Engineer: The target is a BrnT family toxin from Acidobacteriota: MDNSNFDWDDANILHLAEHQVSPEEAEEVVLGDPMELQFAKSAQGEDRWEYLGETVPGRFLLVVISMRGEKVRVVTAYEPIRRLKLIYLRFRQETNERF

The starting nanobody, numbered sequentially: QVQLQESGGGLVQAGGSLRLSCAASGSIFLVFMMGWYRQAPGKEREFVAGIRFLGSTNYADSVKGRFTISRDNAKNTVYLQMNSLKPEDTAVYYCAVISLSYFSGGRITVSNVLYWGQGTQVTVSS

Backbone model:
Amino acid sequence: MDNSNFDWDDANILHLAEHQVSPEEAEEVVLGDPMELQFAKSAQGEDRWEYLGETVPGRFLLVVISMRGEKVRVVTAYEPIRRLKLIYLRFRQETNERF
Amino acid sequence: QVQLQESGGGLVQAGGSLRLSCAASGSIFLVFMMGWYRQAPGKEREFVAGIRFLGSTNYADSVKGRFTISRDNAKNTVYLQMNSLKPEDTAVYYCAVISLSYFSGGRITVSNVLYWGQGTQVTVSS
Repeated sequence: MDNSNFDWDDANILHLAEHQVSPEEAEEVVLGDPMELQFAKSAQGEDRWEYLGETVPGRFLLVVISMRGEKVRVVTAYEPIRRLKLIYLRFRQETNERF
Repeated sequence: QVQLQESGGGLVQAGGSLRLSCAASGSIFLVFMMGWYRQAPGKEREFVAGIRFLGSTNYADSVKGRFTISRDNAKNTVYLQMNSLKPEDTAVYYCAVISLSYFSGGRITVSNVLYWGQGTQVTVSS
């Protein structure tokens, strides 16, 4: 992975692979003006953001990030349940209609 | 170490224009809404305008039609073009990194700000 804006190492690459998600897919979602679903802190106080969005080909993902210095760290990513896809589609329809 | 550097403030006559700039470091420019707040003397800091990486914008009602937010992604810079300035626009203007979550509600307040700039003074004389 050669995107200097993201913090990739073997740990998070392998973790995403368990969900059949590549680093490139997660980056496409984060950089594609995703819907920010929720902000939260981990048990250790680390800030985390949950995003819903689509890869360039249209694969729908939930991506969780944290910030490590000036870089984005993808904590996890996976295909979410259908209810979240419906919320996302409604959000996009409302955003388009609002101009 | 997120850094936001504002510029472009100053003194201007009522009816005039100013353009503020905010250069951002790191990946925050790509991920979060970037925008401006202002704080007039004796008042609370309030949202003015915000822009996302792909260009969607939000404006406070008090500035709609007069202010335009824009961005240059190659320079990691956000601009606020302020036209038809009024004395009540006099304030310190702060660049900000903004997190706006679907489940946290719809109003953009100071609680949505992750990082603040140092501020730049805008003074509009009558």

Analyst: All structures and outcomes here are computed predictions, unverified by experiment.

Engineer: Take Ser99Thr+Tyr102Lys in the binder's CDR3. Ser99 hydrogen-bonds to target Glu36 and Trp49; Tyr102 lies against target Met35, Leu37, Ile87 and Phe91. What is the expected effect on binding?

Analyst: Likely impaired. No reliable pose emerges. Lysine's charge may suit that hydrophobic patch poorly, though threonine could share the blame.

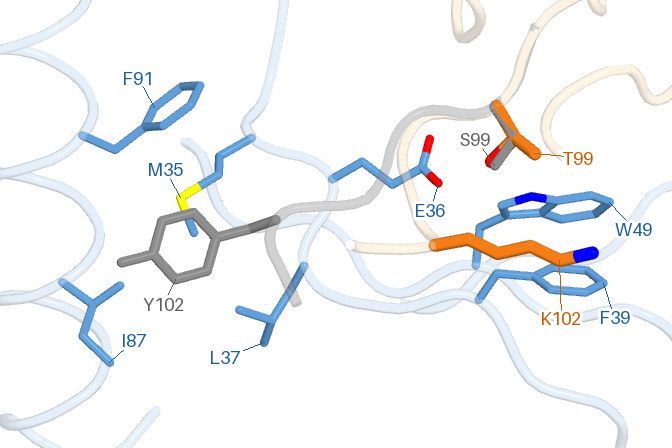
Ser99Thr+Tyr102Lys overlaid on the earlier pose near target Glu36 and Phe91, with old side chains gray, new ones orange and target residues blue. Dashes in these pictures mark polar contacts in a single prediction; the discussion ignores those that don't recur across predictions.

Engineer: How does Leu30Phe+Phe53Ile rank? In CDR1, Leu30 touches target Asn5 and Leu31; in CDR2, Phe53 grazes target Leu31.

Analyst: Level in the predictions, so the starting design stays. Phe30 only brushes the target while Ile53 meets target Asp33, perhaps an even trade.

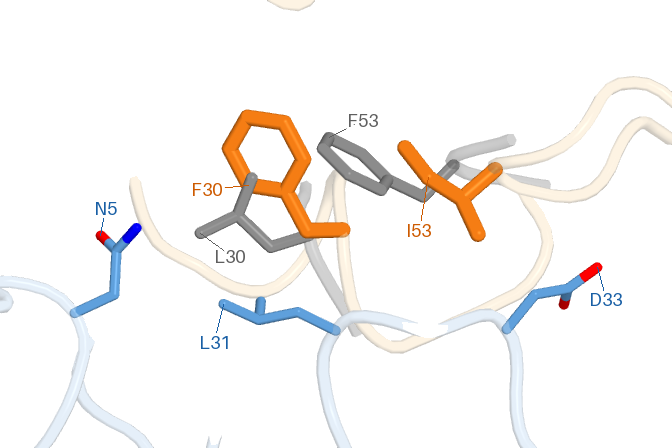
Leu30Phe+Phe53Ile beside target Asn5, Leu31 and Asp33.

Engineer: Where does Met33Pro+Thr57Ala stand? Neither Met33 in CDR1 nor Thr57 in CDR2 has a lasting target contact.

Analyst: Predicted ahead, and it becomes the running best. Pro33 rests on the target's terminal Phe99, which Ala57 grazes and binder Arg52 now touches. Proline's rigid ring may help seat that aromatic side chain, though neither substitution is isolated.

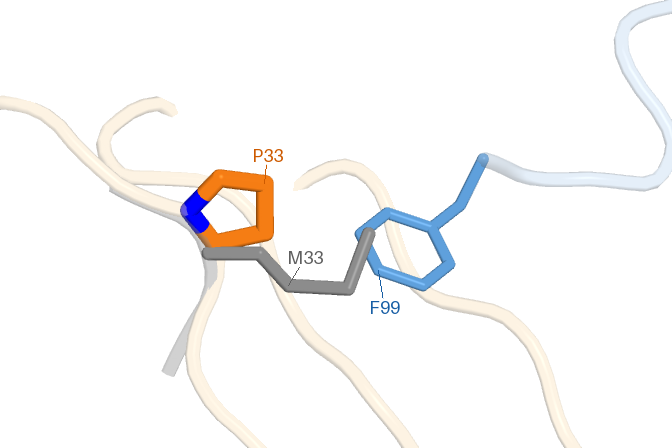
Met33Pro beside target Phe99.

Engineer: Tighter or looser after Leu54Tyr+Ile98Val? Leu54 covers target Gly32 and Asp33; Ile98, in CDR3, skims target Phe99.

Analyst: Much looser, by prediction, with no dependable pose. Tyrosine may crowd that target loop, or the shorter valine may support CDR3 less well.

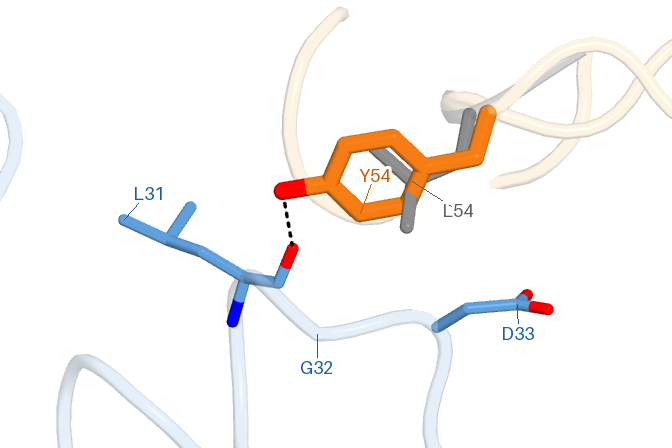
Leu54Tyr beside target Leu31, Gly32 and Asp33.

Engineer: Verdict on Leu30Gly+Ser101Asn? Leu30 touches target Asn5 and Leu31; Ser101 hydrogen-bonds to target Glu36 and the Phe39 backbone.

Analyst: Computed as strongly detrimental, with the pose unresolved. Glycine gives up leucine's packing, and asparagine may be too large for serine's place against the target strand.

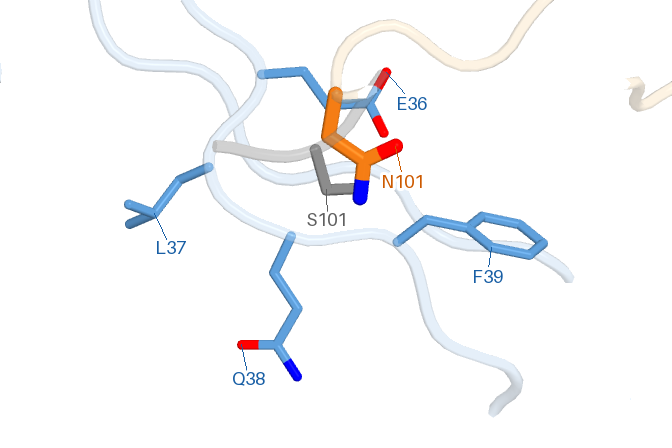
Ser101Asn overlaid on the earlier pose near target Glu36 and Phe39.

Engineer: What is expected of Phe53Arg+Phe103Arg? Phe53's backbone hydrogen-bonds to target Asp33, and Phe103 leans on target Leu37.

Analyst: Likely much improved, and both carry forward into the running best. Arg53 keeps the backbone bond, lies along target Leu31 and hydrogen-bonds to its backbone. Arg103 retains target Leu37 and bonds to Gln38. Each arginine seems to pack with its stem while adding a polar contact unavailable to phenylalanine.

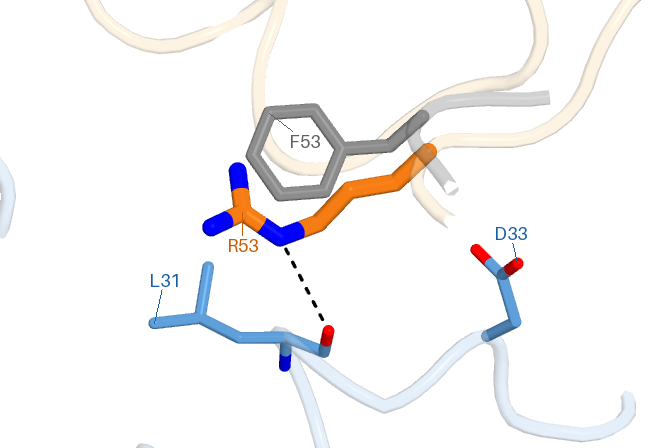
Phe53Arg beside target Leu31 and Asp33.

Engineer: How does Pro33Ala+Leu100Met rank? Pro33 sits on target Phe99; Leu100 grazes target Glu36 and Phe99.

Analyst: Far below the running best, as modelled. Met100 reaches target Phe99, but Ala33 hardly does, and binder Arg52 loses its bond to that residue's backbone. Proline may help organize this site.

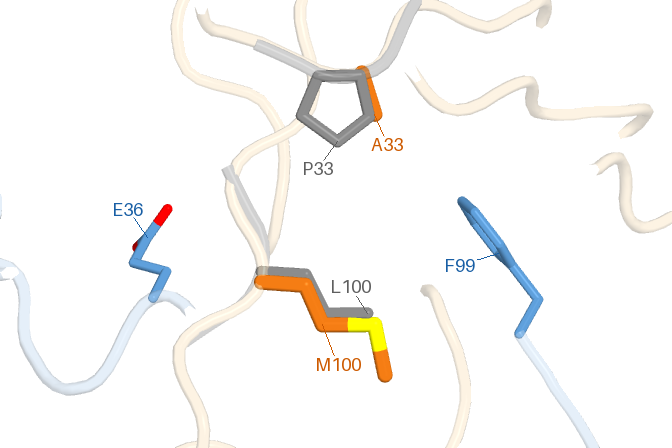
Pro33Ala+Leu100Met beside target Glu36 and Phe99.

Engineer: Where does Arg53Pro+Tyr102Val stand? Arg53 bonds to target Leu31 and Asp33; Tyr102 covers target Met35, Ile87 and Phe91 and pairs backbones with Glu36.

Analyst: Predicted far behind. Pro53 loses both bonds, having neither arginine's tip nor a backbone NH. Val102 loses target Ile87 and the backbone pairing. Both losses probably matter.

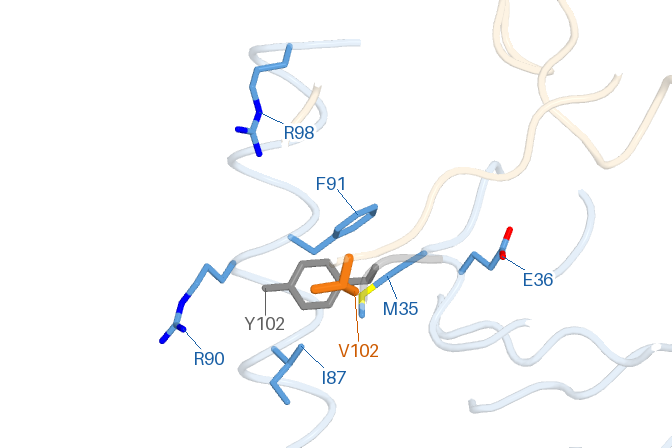
Tyr102Val beside target Met35, Glu36, Ile87 and Phe91.

Engineer: Tighter or looser after Gly26Ala+Phe32Lys in CDR1? Gly26 brushes target Glu70; Phe32 rests against target Trp49.

Analyst: Expected to be much looser, although Ala26 bonds to target Glu70 and Lys32 keeps Trp49, bonds to Tyr51 and forms a salt bridge with Glu36. Binder Ser27 loses target Asn5. The gains may not repay burying a charge and rearranging the loop.

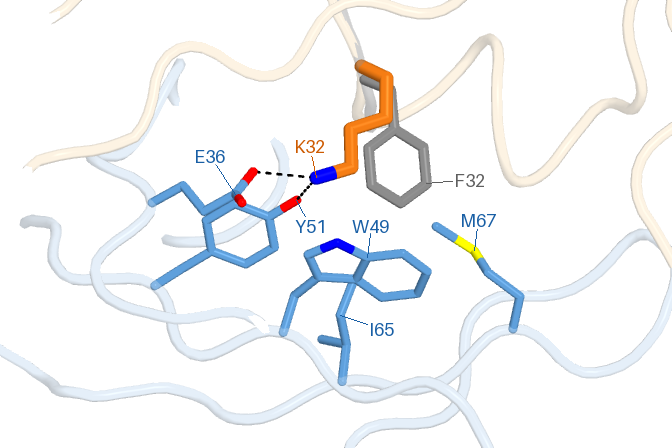
Phe32Lys beside target Glu36, Trp49 and Tyr51.

Engineer: Verdict on Phe32Leu+Leu54Gln? Phe32 contacts target Trp49, and Leu54 target Gly32 and Asp33.

Analyst: Strongly detrimental in the predictions. Leu32 still meets target Trp49, but Gln54 keeps only Asp33, and binder Arg53 loses its backbone bond there. Losing either the aromatic ring or leucine's fit could be responsible.

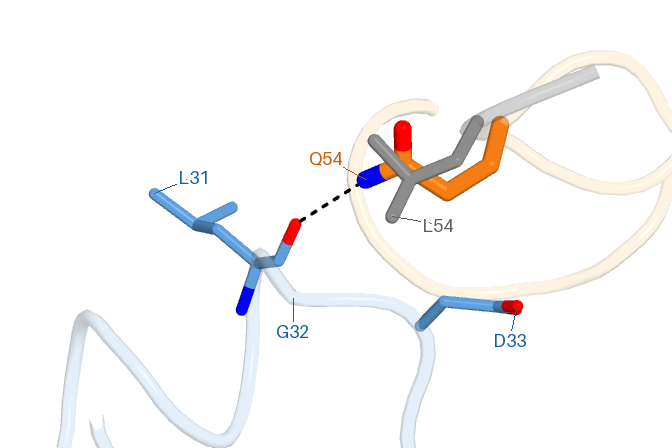
Leu54Gln beside target Gly32 and Asp33.

Engineer: What is expected of Leu100Asp+Tyr102Phe? Leu100 skims target Glu36 and Phe99; Tyr102 covers target Met35, Ile87 and Phe91.

Analyst: Likely impaired. Asp100 forms a salt bridge with target Arg98, but binder Asn58 loses its bond to that residue's backbone. Phe102 trades target Phe91 for Leu37. The new charge pair may simply displace a useful contact.

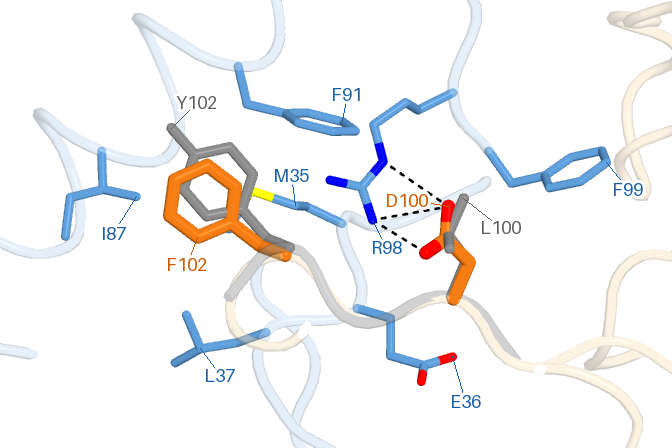
Leu100Asp+Tyr102Phe beside target Leu37, Phe91 and Arg98.

Engineer: How does Tyr102Phe+Ile108Phe rank? Tyr102 has those same contacts, and Ile108, also in CDR3, touches target Phe99.

Analyst: Far below, by prediction. Phe102 again loses target Phe91. Phe108 finds no stable contact, and binder Pro33 loses target Phe99, suggesting that the larger ring disturbs this cluster.

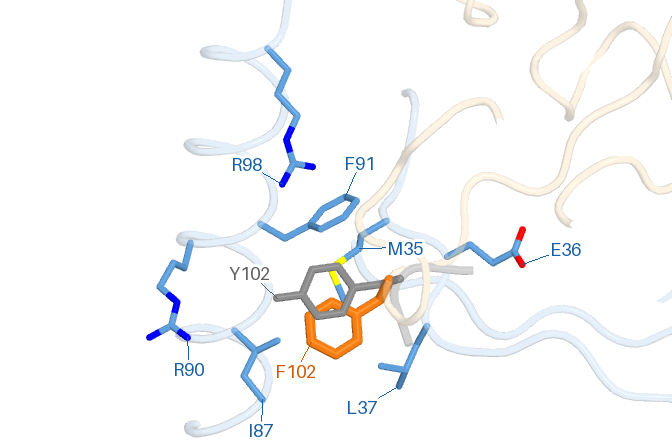
Tyr102Phe beside target Met35, Leu37, Ile87 and Phe91.

Engineer: Where does Ser27His+Ser56Ala stand? Ser27 hydrogen-bonds to target Asn5 and Glu70; Ser56, in CDR2, grazes target Thr95, Asn96 and Phe99.

Analyst: Predicted level, so neither is kept. His27 gives up target Asn5 but bonds to the Glu70 backbone and touches Lys71, which may compensate. Ala56 remains marginal.

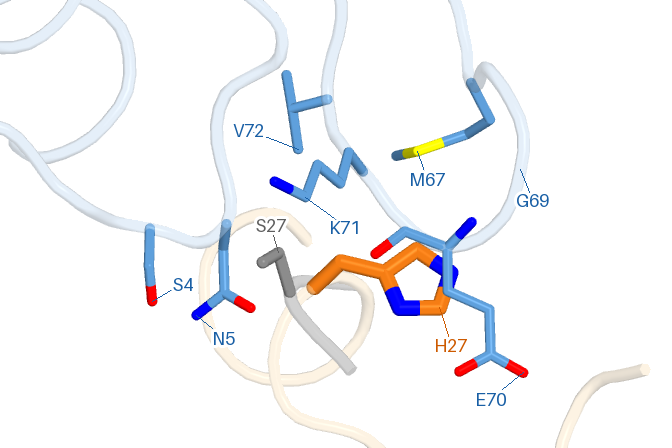
Ser27His beside target Asn5, Glu70 and Lys71.

Engineer: Tighter or looser after Ser101Glu+Leu114Tyr? Ser101 bonds to target Glu36 and Phe39; Leu114, in CDR3, touches target Trp49.

Analyst: Much looser, as computed. Tyr114 keeps target Trp49, adds Phe39 and bonds to Glu36, but Glu101 loses serine's contacts. Its length and negative charge probably fit poorly beside target Glu36.

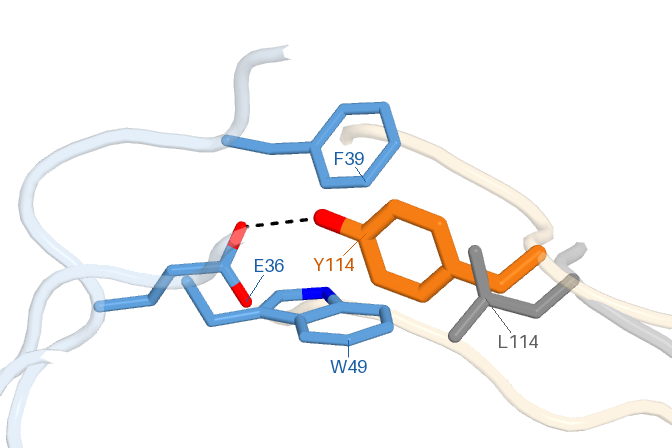
Leu114Tyr beside target Glu36, Phe39 and Trp49.

Engineer: Verdict on Ser27Ile+Gly105Asn? Ser27 bonds to target Asn5 and Glu70; Gly105, in CDR3, brushes target Arg98.

Analyst: Predicted strongly detrimental, without a trustworthy pose. Isoleucine's side chain cannot hydrogen-bond as serine and histidine do, and the loop may need glycine's flexibility.

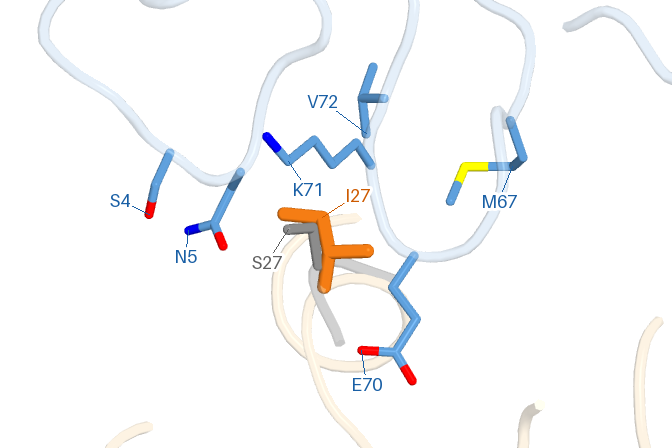
Ser27Ile beside target Asn5 and Glu70.

Engineer: What is expected of Arg52Pro+Ser99Thr? Arg52 touches target Asp33 and Phe99, bonding to the latter's backbone; Ser99 bonds to target Glu36 and Trp49.

Analyst: Likely much impaired, and the pose shifts. Pro52 keeps only target Asp33, and Thr99 only Trp49. Two anchors seem to weaken together.

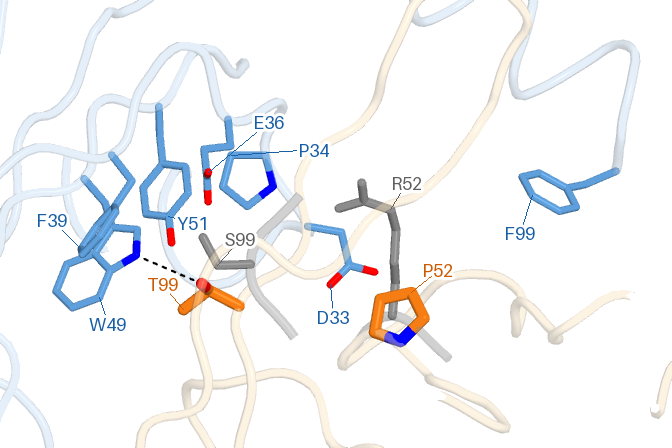
Arg52Pro+Ser99Thr beside target Asp33, Glu36, Trp49 and Phe99.

Engineer: How does Asn58Asp+Ser99Gln rank? Asn58, in CDR2, touches target Arg98 and Phe99 and bonds to the Arg98 backbone; Ser99 links target Glu36 and Trp49.

Analyst: Far below in the predictions. Asp58 swaps its backbone contact for a salt bridge with target Arg98, and Gln99 loses Trp49. Like threonine, glutamine may be too bulky to make both of serine's bonds.

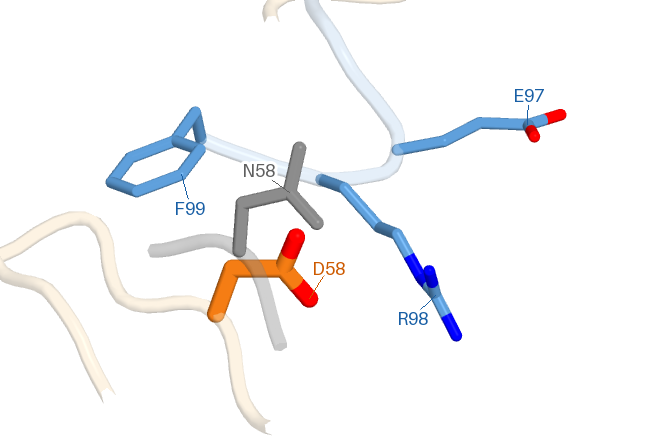
Asn58Asp beside target Arg98 and Phe99.

Engineer: Where does Tyr102Pro+Arg103Gly stand? Tyr102 fills the hydrophobic patch and pairs backbones with target Glu36; Arg103 contacts target Leu37 and Gln38.

Analyst: Predicted far behind. Pro102 touches target Glu36 and Leu37 but loses the patch and the pairing, while Gly103 holds nothing. CDR3 probably loses much of its grip.

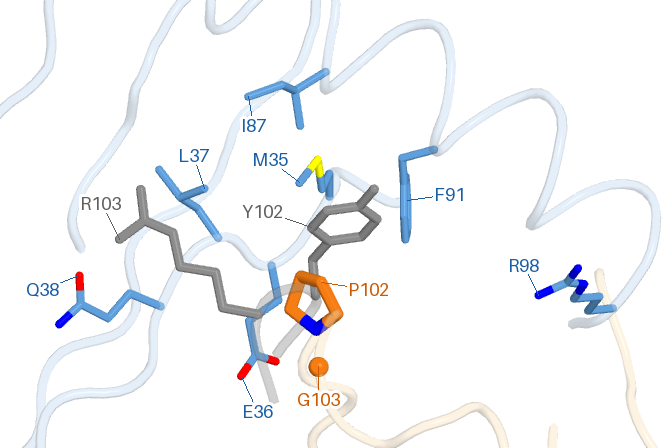
Tyr102Pro+Arg103Gly beside target Glu36, Leu37, Gln38 and Phe91.

Engineer: Tighter or looser after Leu30Arg+Ile51Phe? Leu30 touches target Asn5; Ile51, in CDR2, skims target Phe99.

Analyst: Expected to be much looser. Both new side chains only graze the target, and binder Ser27 loses bonds to target Asn5 and Glu70. CDR1 may be displaced, but the contacts don't reveal which substitution is responsible.

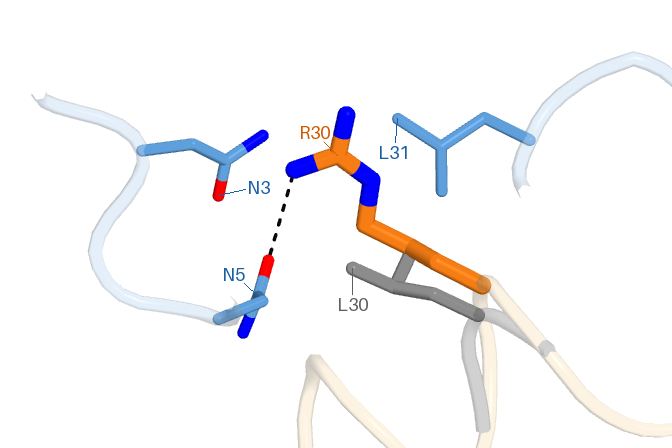
Leu30Arg beside target Asn5 and Leu31.

Engineer: Which design is best overall?

Analyst: The one carrying Met33Pro+Thr57Ala+Phe53Arg+Phe103Arg, predicted to bind far better than the start, with moderate confidence in its interface: QVQLQESGGGLVQAGGSLRLSCAASGSIFLVFPMGWYRQAPGKEREFVAGIRRLGSANYADSVKGRFTISRDNAKNTVYLQMNSLKPEDTAVYYCAVISLSYRSGGRITVSNVLYWGQGTQVTVSS

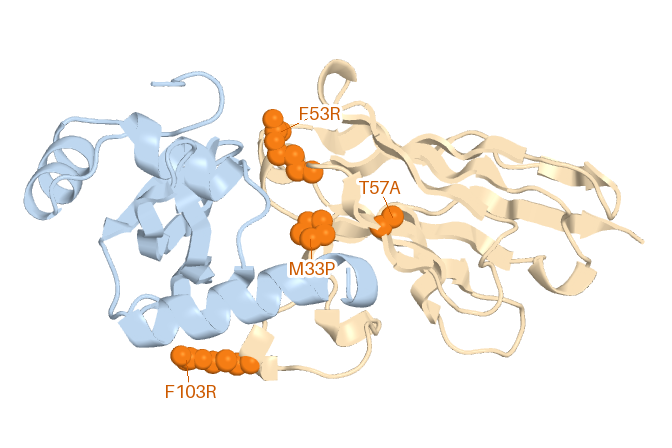
The final complex, with the target pale blue, the binder pale orange and the substituted side chains as orange spheres.

Engineer: What does this target want from a binder?

Analyst: Since the substitutions come in pairs, single-position preferences are inferences. Along the target strand from Met35 to Phe39, the predictions favor small serines at binder positions 99 and 101, tyrosine at 102 reaching the helix at target Ile87 and Phe91, and arginine at 103. Binder Arg53 and Leu54 suit the stretch from target Leu31 to Asp33. Target Phe99 is best enclosed by binder Pro33, Arg52, Asn58 and Ile108. In CDR1, they favor an aromatic at 32 against target Trp49, a sizeable hydrophobe at 30 and a hydrogen-bonding side chain at 27.

They disfavor enlarging binder positions 99 or 101, putting proline at 52, 53 or 102, and adding salt bridges at the expense of existing packing and hydrogen bonds.